# Mutations in a minibinder against a calcineurin-like phosphoesterase

The target was a calcineurin-like phosphoesterase domain-containing protein from Alphaproteobacteria.

Target sequence: MRLLHITDIHFGCENVAALEAATVMALDDPPDLIVVTGDITLDGRPQEFEAAANWLARLPQPCICTPGNHDTPYLNIPLRAFIPFRRYRRWIGPTEQAFDLPQMRLRAINTARGGQPRLDWSKGSINLADADRAAAELADGPSEALRIIACHHPLIDTIGAPVSGGVNRGHFAAERLAAQGVDLILTGHVHNPFADPLPFGDEKTYAVGAGTLSKRLRGVPASFNTITVEAECVHVVAMGWSGSHFEPYRTWQLPRRART

Starting binder sequence: ELARVILFRANGEAALAIYTEDDSHVVPLDAELTEREEFEISLADAERLLSLYRRGSDPRAKRRFYRLLERLARRHGAPHFRVRR

Co-folded model of the target and the binder:
Amino acid sequence: MRLLHITDIHFGCENVAALEAATVMALDDPPDLIVVTGDITLDGRPQEFEAAANWLARLPQPCICTPGNHDTPYLNIPLRAFIPFRRYRRWIGPTEQAFDLPQMRLRAINTARGGQPRLDWSKGSINLADADRAAAELADGPSEALRIIACHHPLIDTIGAPVSGGVNRGHFAAERLAAQGVDLILTGHVHNPFADPLPFGDEKTYAVGAGTLSKRLRGVPASFNTITVEAECVHVVAMGWSGSHFEPYRTWQLPRRART
Amino acid sequence: ELARVILFRANGEAALAIYTEDDSHVVPLDAELTEREEFEISLADAERLLSLYRRGSDPRAKRRFYRLLERLARRHGAPHFRVRR
């Protein structure tokens, strides 16, 4: 079973060549699922959403998308504060989604917000009751199915991150998800690929971030993740853009929790 | 008023997680860790650790960070942690 994990395209400043190459790779060798973890637009402008919708229409199905903080009307504070996801819902779809296959189950949770009682509106938020409900739904499936949460913001800072870009009090949600047997938490936001165990529970819940396919790089090449799911292990490969093609940039072998 | 400290292995390397009420901080360690360790420290000690870490290019701050971390780990009975010198 194989997934593509794509994020932070930022239509409006996308890396056109890299995005086209990734699209062709998906069409030539279709995965079992494509997951887009937000910031599909740069500023949440209608023309950026139109470009994003046209791009999504080219992809092989199934494809799951969740919003990021840039998928709100970024340059229009009143709209961002009061109706942050109207454009997203019009052009892309629901802000939260569920997807189930025999070998994996996914719940997409919207961590993006519009107006918030804090200075940095780019930070995420998550309701703990919603996290618990999603984890319970994932557990109510085949015991062998990989259990995936997808959201835009990392729930805990990445190891060694110089800037926090995560979810306020996200570590409470991360601990609850780990305790309930979630296997992967797929995110974007930080524009730097990673795959790390959470320091909670059995340490077999992994935070997995994809890089960006925009021009907005953070000291690493543009990239997307391929995720190969096996019985005992999850293989994550960040495919890095060389300037002309994708090649493996970072790889991780993530042992799965034992089933009893 | 307390912060949780977790010493754990990520991809074969030692790491430190510090959880305050609102935030988490996860930093790599140049240390030996044979088993996971977890304990609670004061918010003042957590802030001091993070302050020393953020000055990470200063060798004095780096030494003080590891010295403080070792002292806190020892106080809380965390025997599986040892700083590489």

All structures and outcomes described here were predicted by computation, and none was measured in an experiment.

## The binder's sheet and an adjoining loop

The first candidate, A10P, left predicted affinity essentially unchanged. In this binder loop, Ala10 lay against the target's Pro197, and proline reached the target's Ile159 as well. The added contact brought no evident benefit, and the starting design remained the running best.

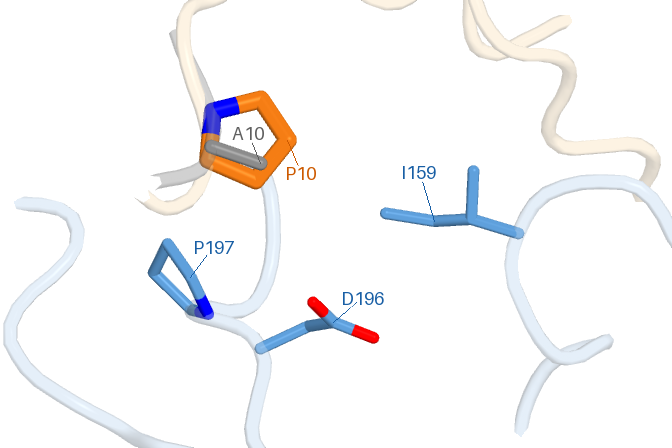
A10P near the target's Ile159, Asp196 and Pro197, with the old side chain gray, the new one orange and target residues blue. Each close-up shows one of several predicted models, with close polar atoms joined by dashes; the discussion ignores those that don't recur across predictions.

With Y19N, predicted affinity fell. Tyr19, on the binder's second strand, had rested against the target's Ile156, His171, Pro199 and Phe200, whereas the asparagine candidate could not be placed reliably. A short polar amide probably suited this largely nonpolar patch poorly, and it was not kept.

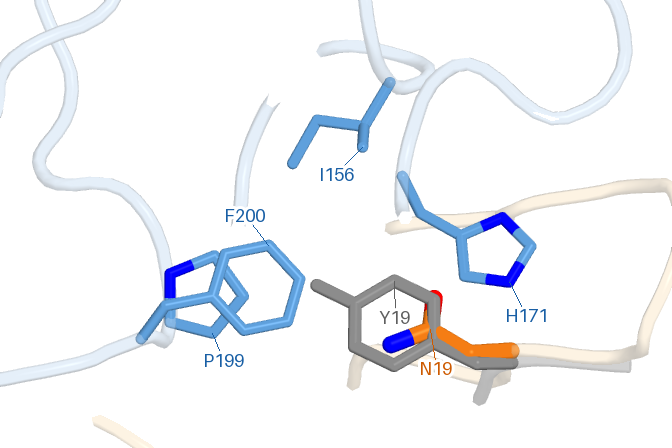
Y19N beside the target's Ile156, His171, Pro199 and Phe200.

V26S raised predicted affinity by a large margin and became the running best. On the third strand, serine retained valine's contact with the target's Ile159 and its backbone pairing with Gly160, and added a hydrogen bond to the backbone of Asp157. A small hydroxyl side chain plausibly suited this exposed stretch of target backbone. Elsewhere, binder Ala15 gained contact with Ile159, while Ile6 lost Phe200 and Tyr19 lost Pro199.

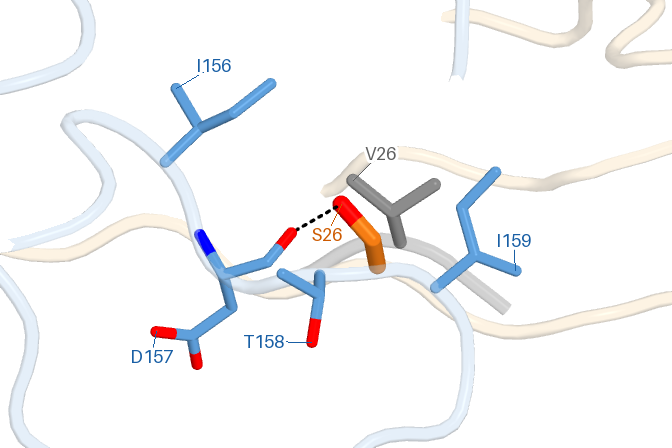
V26S alongside the target's Ile156, Asp157, Thr158 and Ile159.

## The surface around Pro199 and Phe200

A15R+A17G+R36Y+Y53F scored far below the running best, with no dependable binding arrangement. Binder Ala15 had touched the target's Ile159, while Ala17 and Tyr53 had only grazed Pro199 and Gly160, respectively. Binder Arg36 had formed a hydrogen bond to the Pro199 backbone and a salt bridge with the target's Glu203. Tyrosine cannot supply that charge, but no single mutation could be blamed.

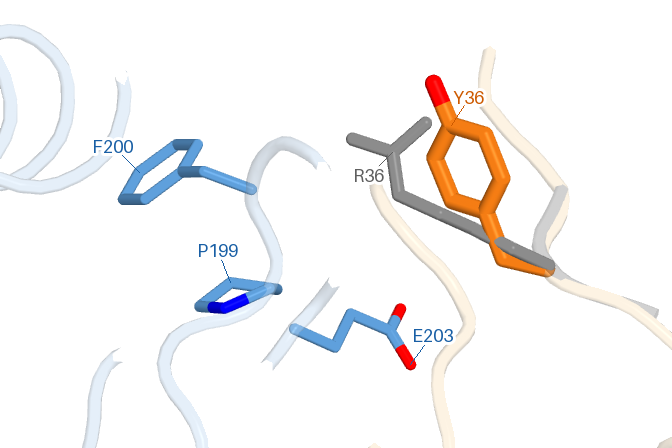
R36Y, overlaid on the earlier design's pose, near the target's Pro199, Phe200 and Glu203.

Predicted affinity increased with Y19L, which was carried forward. Leucine contacted the target's His171 and Phe200, just as tyrosine had. Nearby, binder Ile6 recovered its contact with Phe200, and Ala17 settled against Pro199. Taken with the asparagine result, this suggested that position 19 needed nonpolar bulk but no aromatic ring, and that leucine let its neighbors fit better.

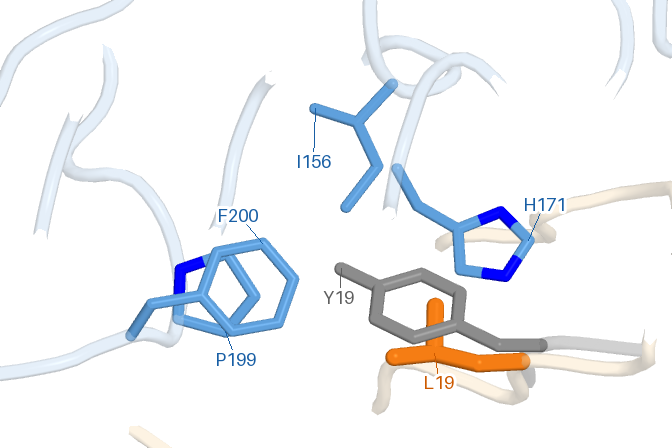
Y19L among the target's Ile156, His171, Pro199 and Phe200.

F8G+A17M+L19V+E21A came out far behind in the prediction, and its position on the target was uncertain. Binder Phe8 and Ala17 had both lain against the target's Pro199, Leu19 against His171 and Phe200, and Glu21 had formed a salt bridge with Arg169. The candidate removed a ring and a charge, shortened position 19 and may have crowded position 17. These effects could not be separated.

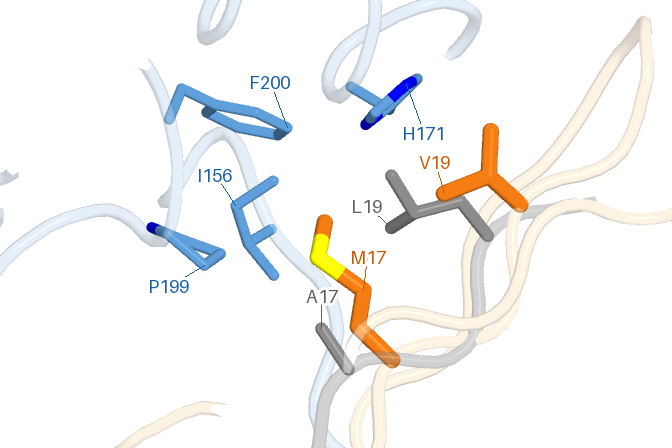
A17M and L19V near the target's Ile156, His171, Pro199 and Phe200.

## The rim around Ile156 and Ile159

A10P, now made on the design carrying Ser26 and Leu19, scored level with the running best. Proline again added the target's Ile159 to the existing Pro197 contact, and binder Phe8 gained contact with Glu203. The loop tolerated the more rigid residue, but the mutation was not adopted.

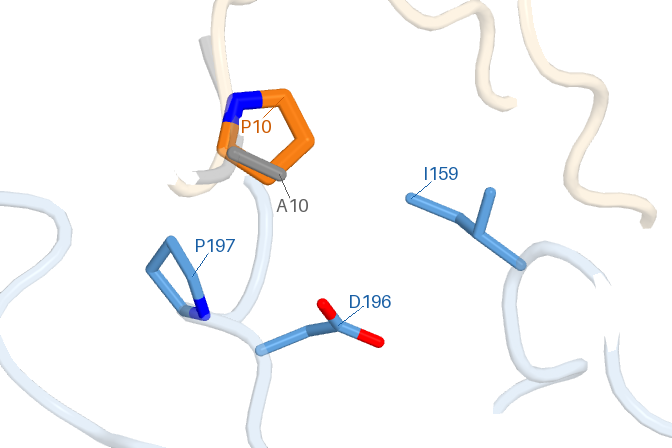
A10P next to the target's Ile159, Asp196 and Pro197.

P28L lowered predicted affinity and was dropped. Pro28, on the third strand, had fitted against the target's Ile159 and Gly160, and leucine kept only Ile159. Binder Ala15 also lost Ile159, although the Ser26 backbone gained a hydrogen bond to Asp157. The compact proline ring probably matched this turn of the target's loop better than a longer side chain.

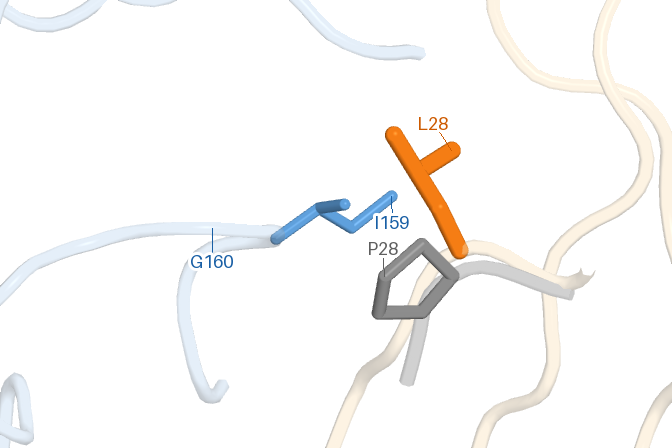
P28L beside the target's Ile159 and Gly160.

For S24N, predicted affinity held about steady, so the running best stood. Like serine, asparagine on the third strand touched the target's Ile156 and His171 and hydrogen-bonded to the Asp157 backbone; it also lay against Asp157. Binder Phe8 gained Leu198, and Arg9 gained polar bonds to Glu203. However, Asp22 lost its backbone pairing with Arg169, Ser26 its bond to the Asp157 backbone, and Pro28 its Gly160 contact. Gains and losses may have offset each other.

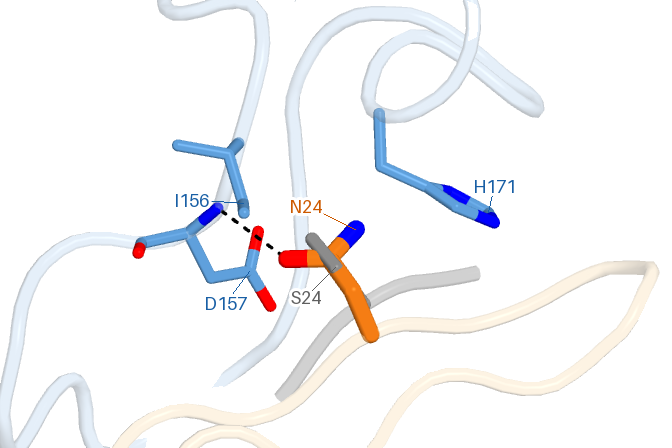
S24N near the target's Ile156, Asp157 and His171.

## The first strand and the charged contacts

Predicted affinity fell steeply with R4L+I6T+D23E+P28A, which yielded no trustworthy model of the complex. Binder Arg4 and Asp23 had formed salt bridges with the target's Glu175 and Lys123, respectively. Ile6 had covered Pro199 and Phe200, and Pro28 had met Ile159 and Gly160. Losing the arginine's charge or shrinking the nonpolar side chains could have contributed, but none of these mutations was tested alone.

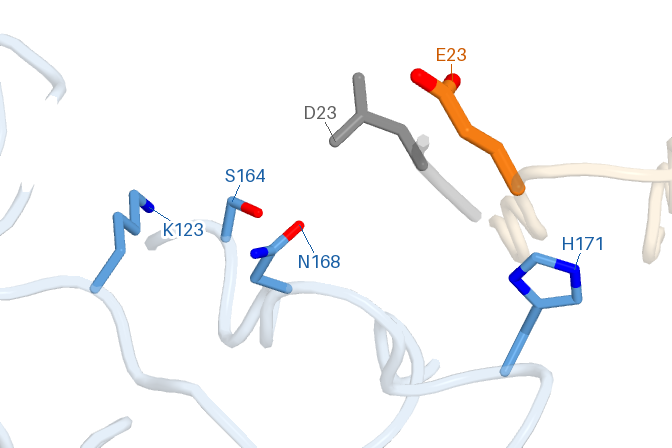
D23E near the target's Lys123, Ser164, Asn168 and His171.

I6E likewise scored far below the running best. Ile6, on the first strand, had sat against the target's Pro199 and Phe200, and with glutamate the binder had no reliable placement. Burying a carboxylate against these nonpolar rings would cost it its water without offering a compensating charge, a likely reason for the decline.

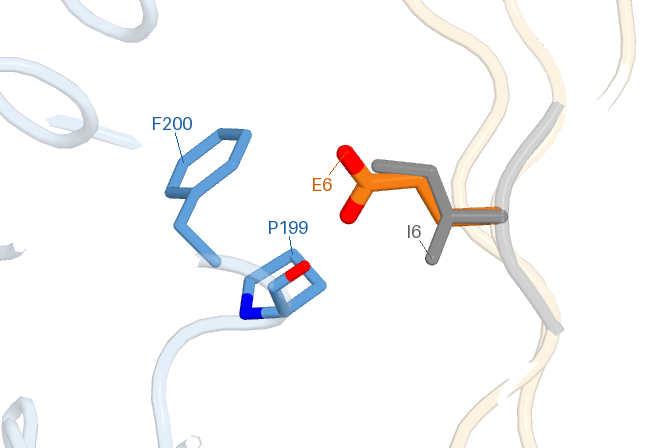
I6E, overlaid on the earlier design's pose, beside the target's Pro199 and Phe200.

F8Y+A10P+S42P+H80G came out ahead in the prediction and became the running best. Tyr8 kept phenylalanine's contact with the target's Pro199 and added Glu203, while Pro10 touched Ile159 as well as Pro197. Binder positions 42 and 80 made no lasting target contact before or after. The Ser26 backbone gained a hydrogen bond to Asp157, and Ala15 lost Ile159. Because A10P alone had been neutral, the gain probably involved the other mutations or their combination. Tyr8 was a plausible but unproven contributor.

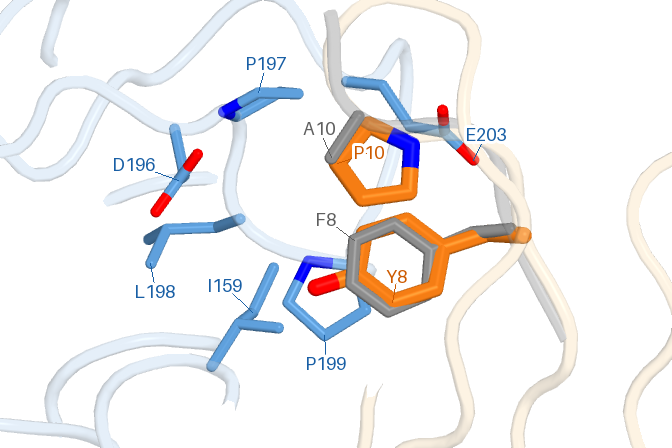
F8Y and A10P near the target's Ile159, Asp196, Pro197, Leu198, Pro199 and Glu203.

R4H+D22L+V27H+R36Q caused a large decrease in predicted affinity and left the binding arrangement unresolved. The binder's Arg4 and Arg36 had paired with the target's Glu175 and Glu203, and Arg36 had also bonded to the Pro199 backbone. Asp22 had made a backbone pairing with Arg169, while Val27 only brushed Ile159. Replacing both arginines with shorter, largely uncharged residues was a possible cause, though the other mutations could not be excluded.

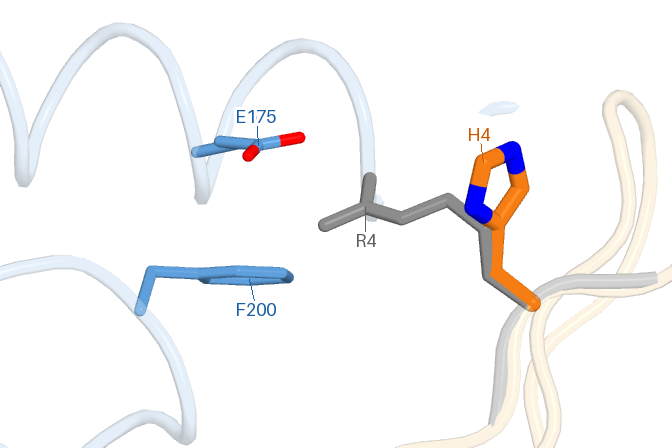
R4H, overlaid on the earlier design's pose, near the target's Glu175 and Phe200.

## The periphery and the Glu203 edge

E13R made no appreciable difference to predicted affinity and was not retained. Neither glutamate nor arginine in this binder loop contacted the target consistently, which probably explained why the charge reversal mattered so little.

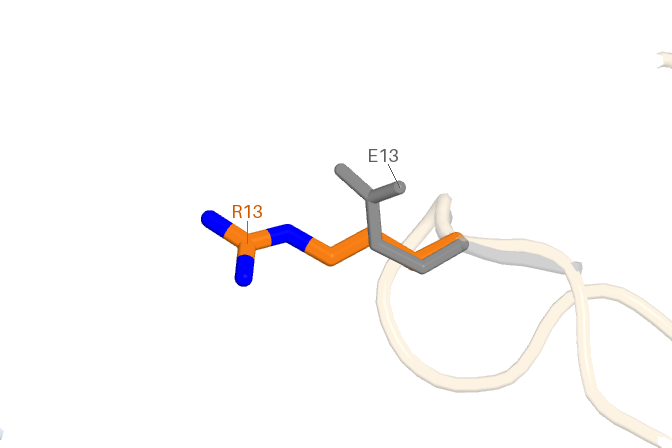
E13R, with no target residue close enough to be drawn.

E47A also scored about the same as the running best and was set aside. This position on the binder's first helix had no persistent target contact with either residue. The salt bridge from binder Asp23 to the target's Lys123 disappeared, suggesting that this pair was dispensable.

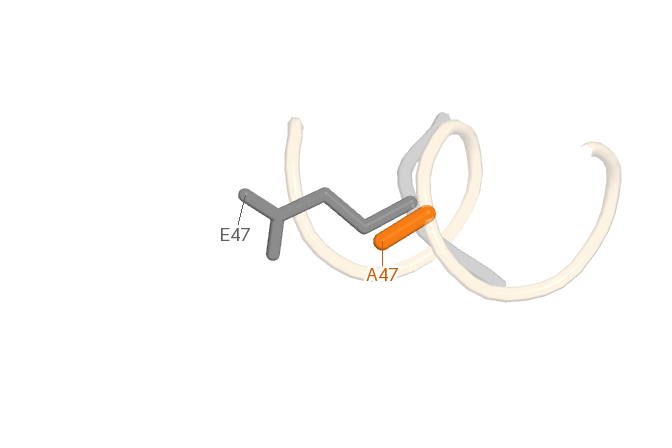
E47A, with no target residue near enough to be shown.

With Y8H, predicted affinity decreased, and tyrosine was kept. Histidine still touched the target's Pro199, but replaced tyrosine's close contact with Glu203 by a hydrogen bond, and binder Ser26 lost some contact with Asp157. The larger, less polar ring apparently offered more here than the new bond did.

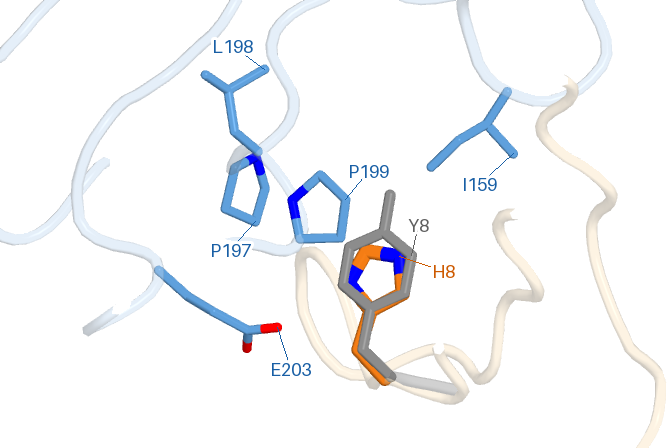
Y8H near the target's Ile159, Pro197, Leu198, Pro199 and Glu203.

## The resulting interface

The best design overall carried F8Y+A10P+Y19L+V26S+S42P+H80G. Its predicted affinity was far above that of the starting binder, and its interface was modelled with confidence.

Final binder sequence: ELARVILYRPNGEAALAILTEDDSHSVPLDAELTEREEFEIPLADAERLLSLYRRGSDPRAKRRFYRLLERLARRHGAPGFRVRR

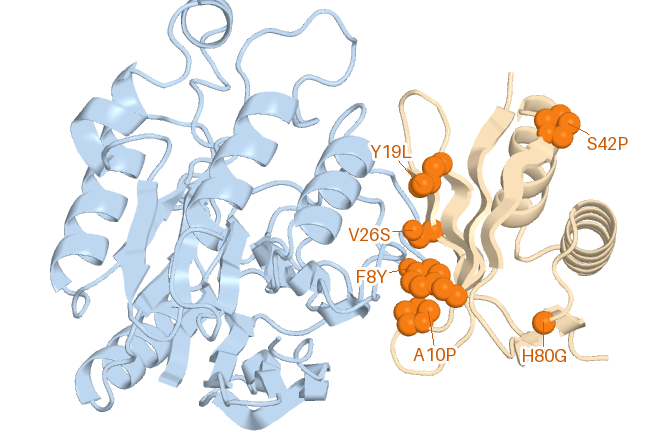
The whole final complex, with the target pale blue, the binder pale orange and side chains that differ from the start as orange spheres.

The predictions favored nonpolar cover over the target's Pro199 and Phe200: isoleucine at binder position 6, a large aromatic ring at 8, and leucine at 19, which also met His171. Alanine at 17 completed this patch, though it was never varied alone. Along the target's loop from Ile156 to Gly160, they favored serine at 26 for hydrogen bonding to the backbone and compact proline at 28. Position 24 accepted serine or asparagine, and position 10 alanine or proline.

Around this core, binder Arg4 and Arg36 paired with the target's Glu175 and Glu203, Asn11 bonded to Ala195 and Asp196, and residues 20 to 22 engaged Arg169 and His171. Keeping the arginines looked prudent, although they were changed only alongside other residues. The predictions disfavored a negative charge at binder position 6, a short polar residue at 19, histidine at 8 and leucine at 28, and they offered no gain from the charge changes at 13 and 47.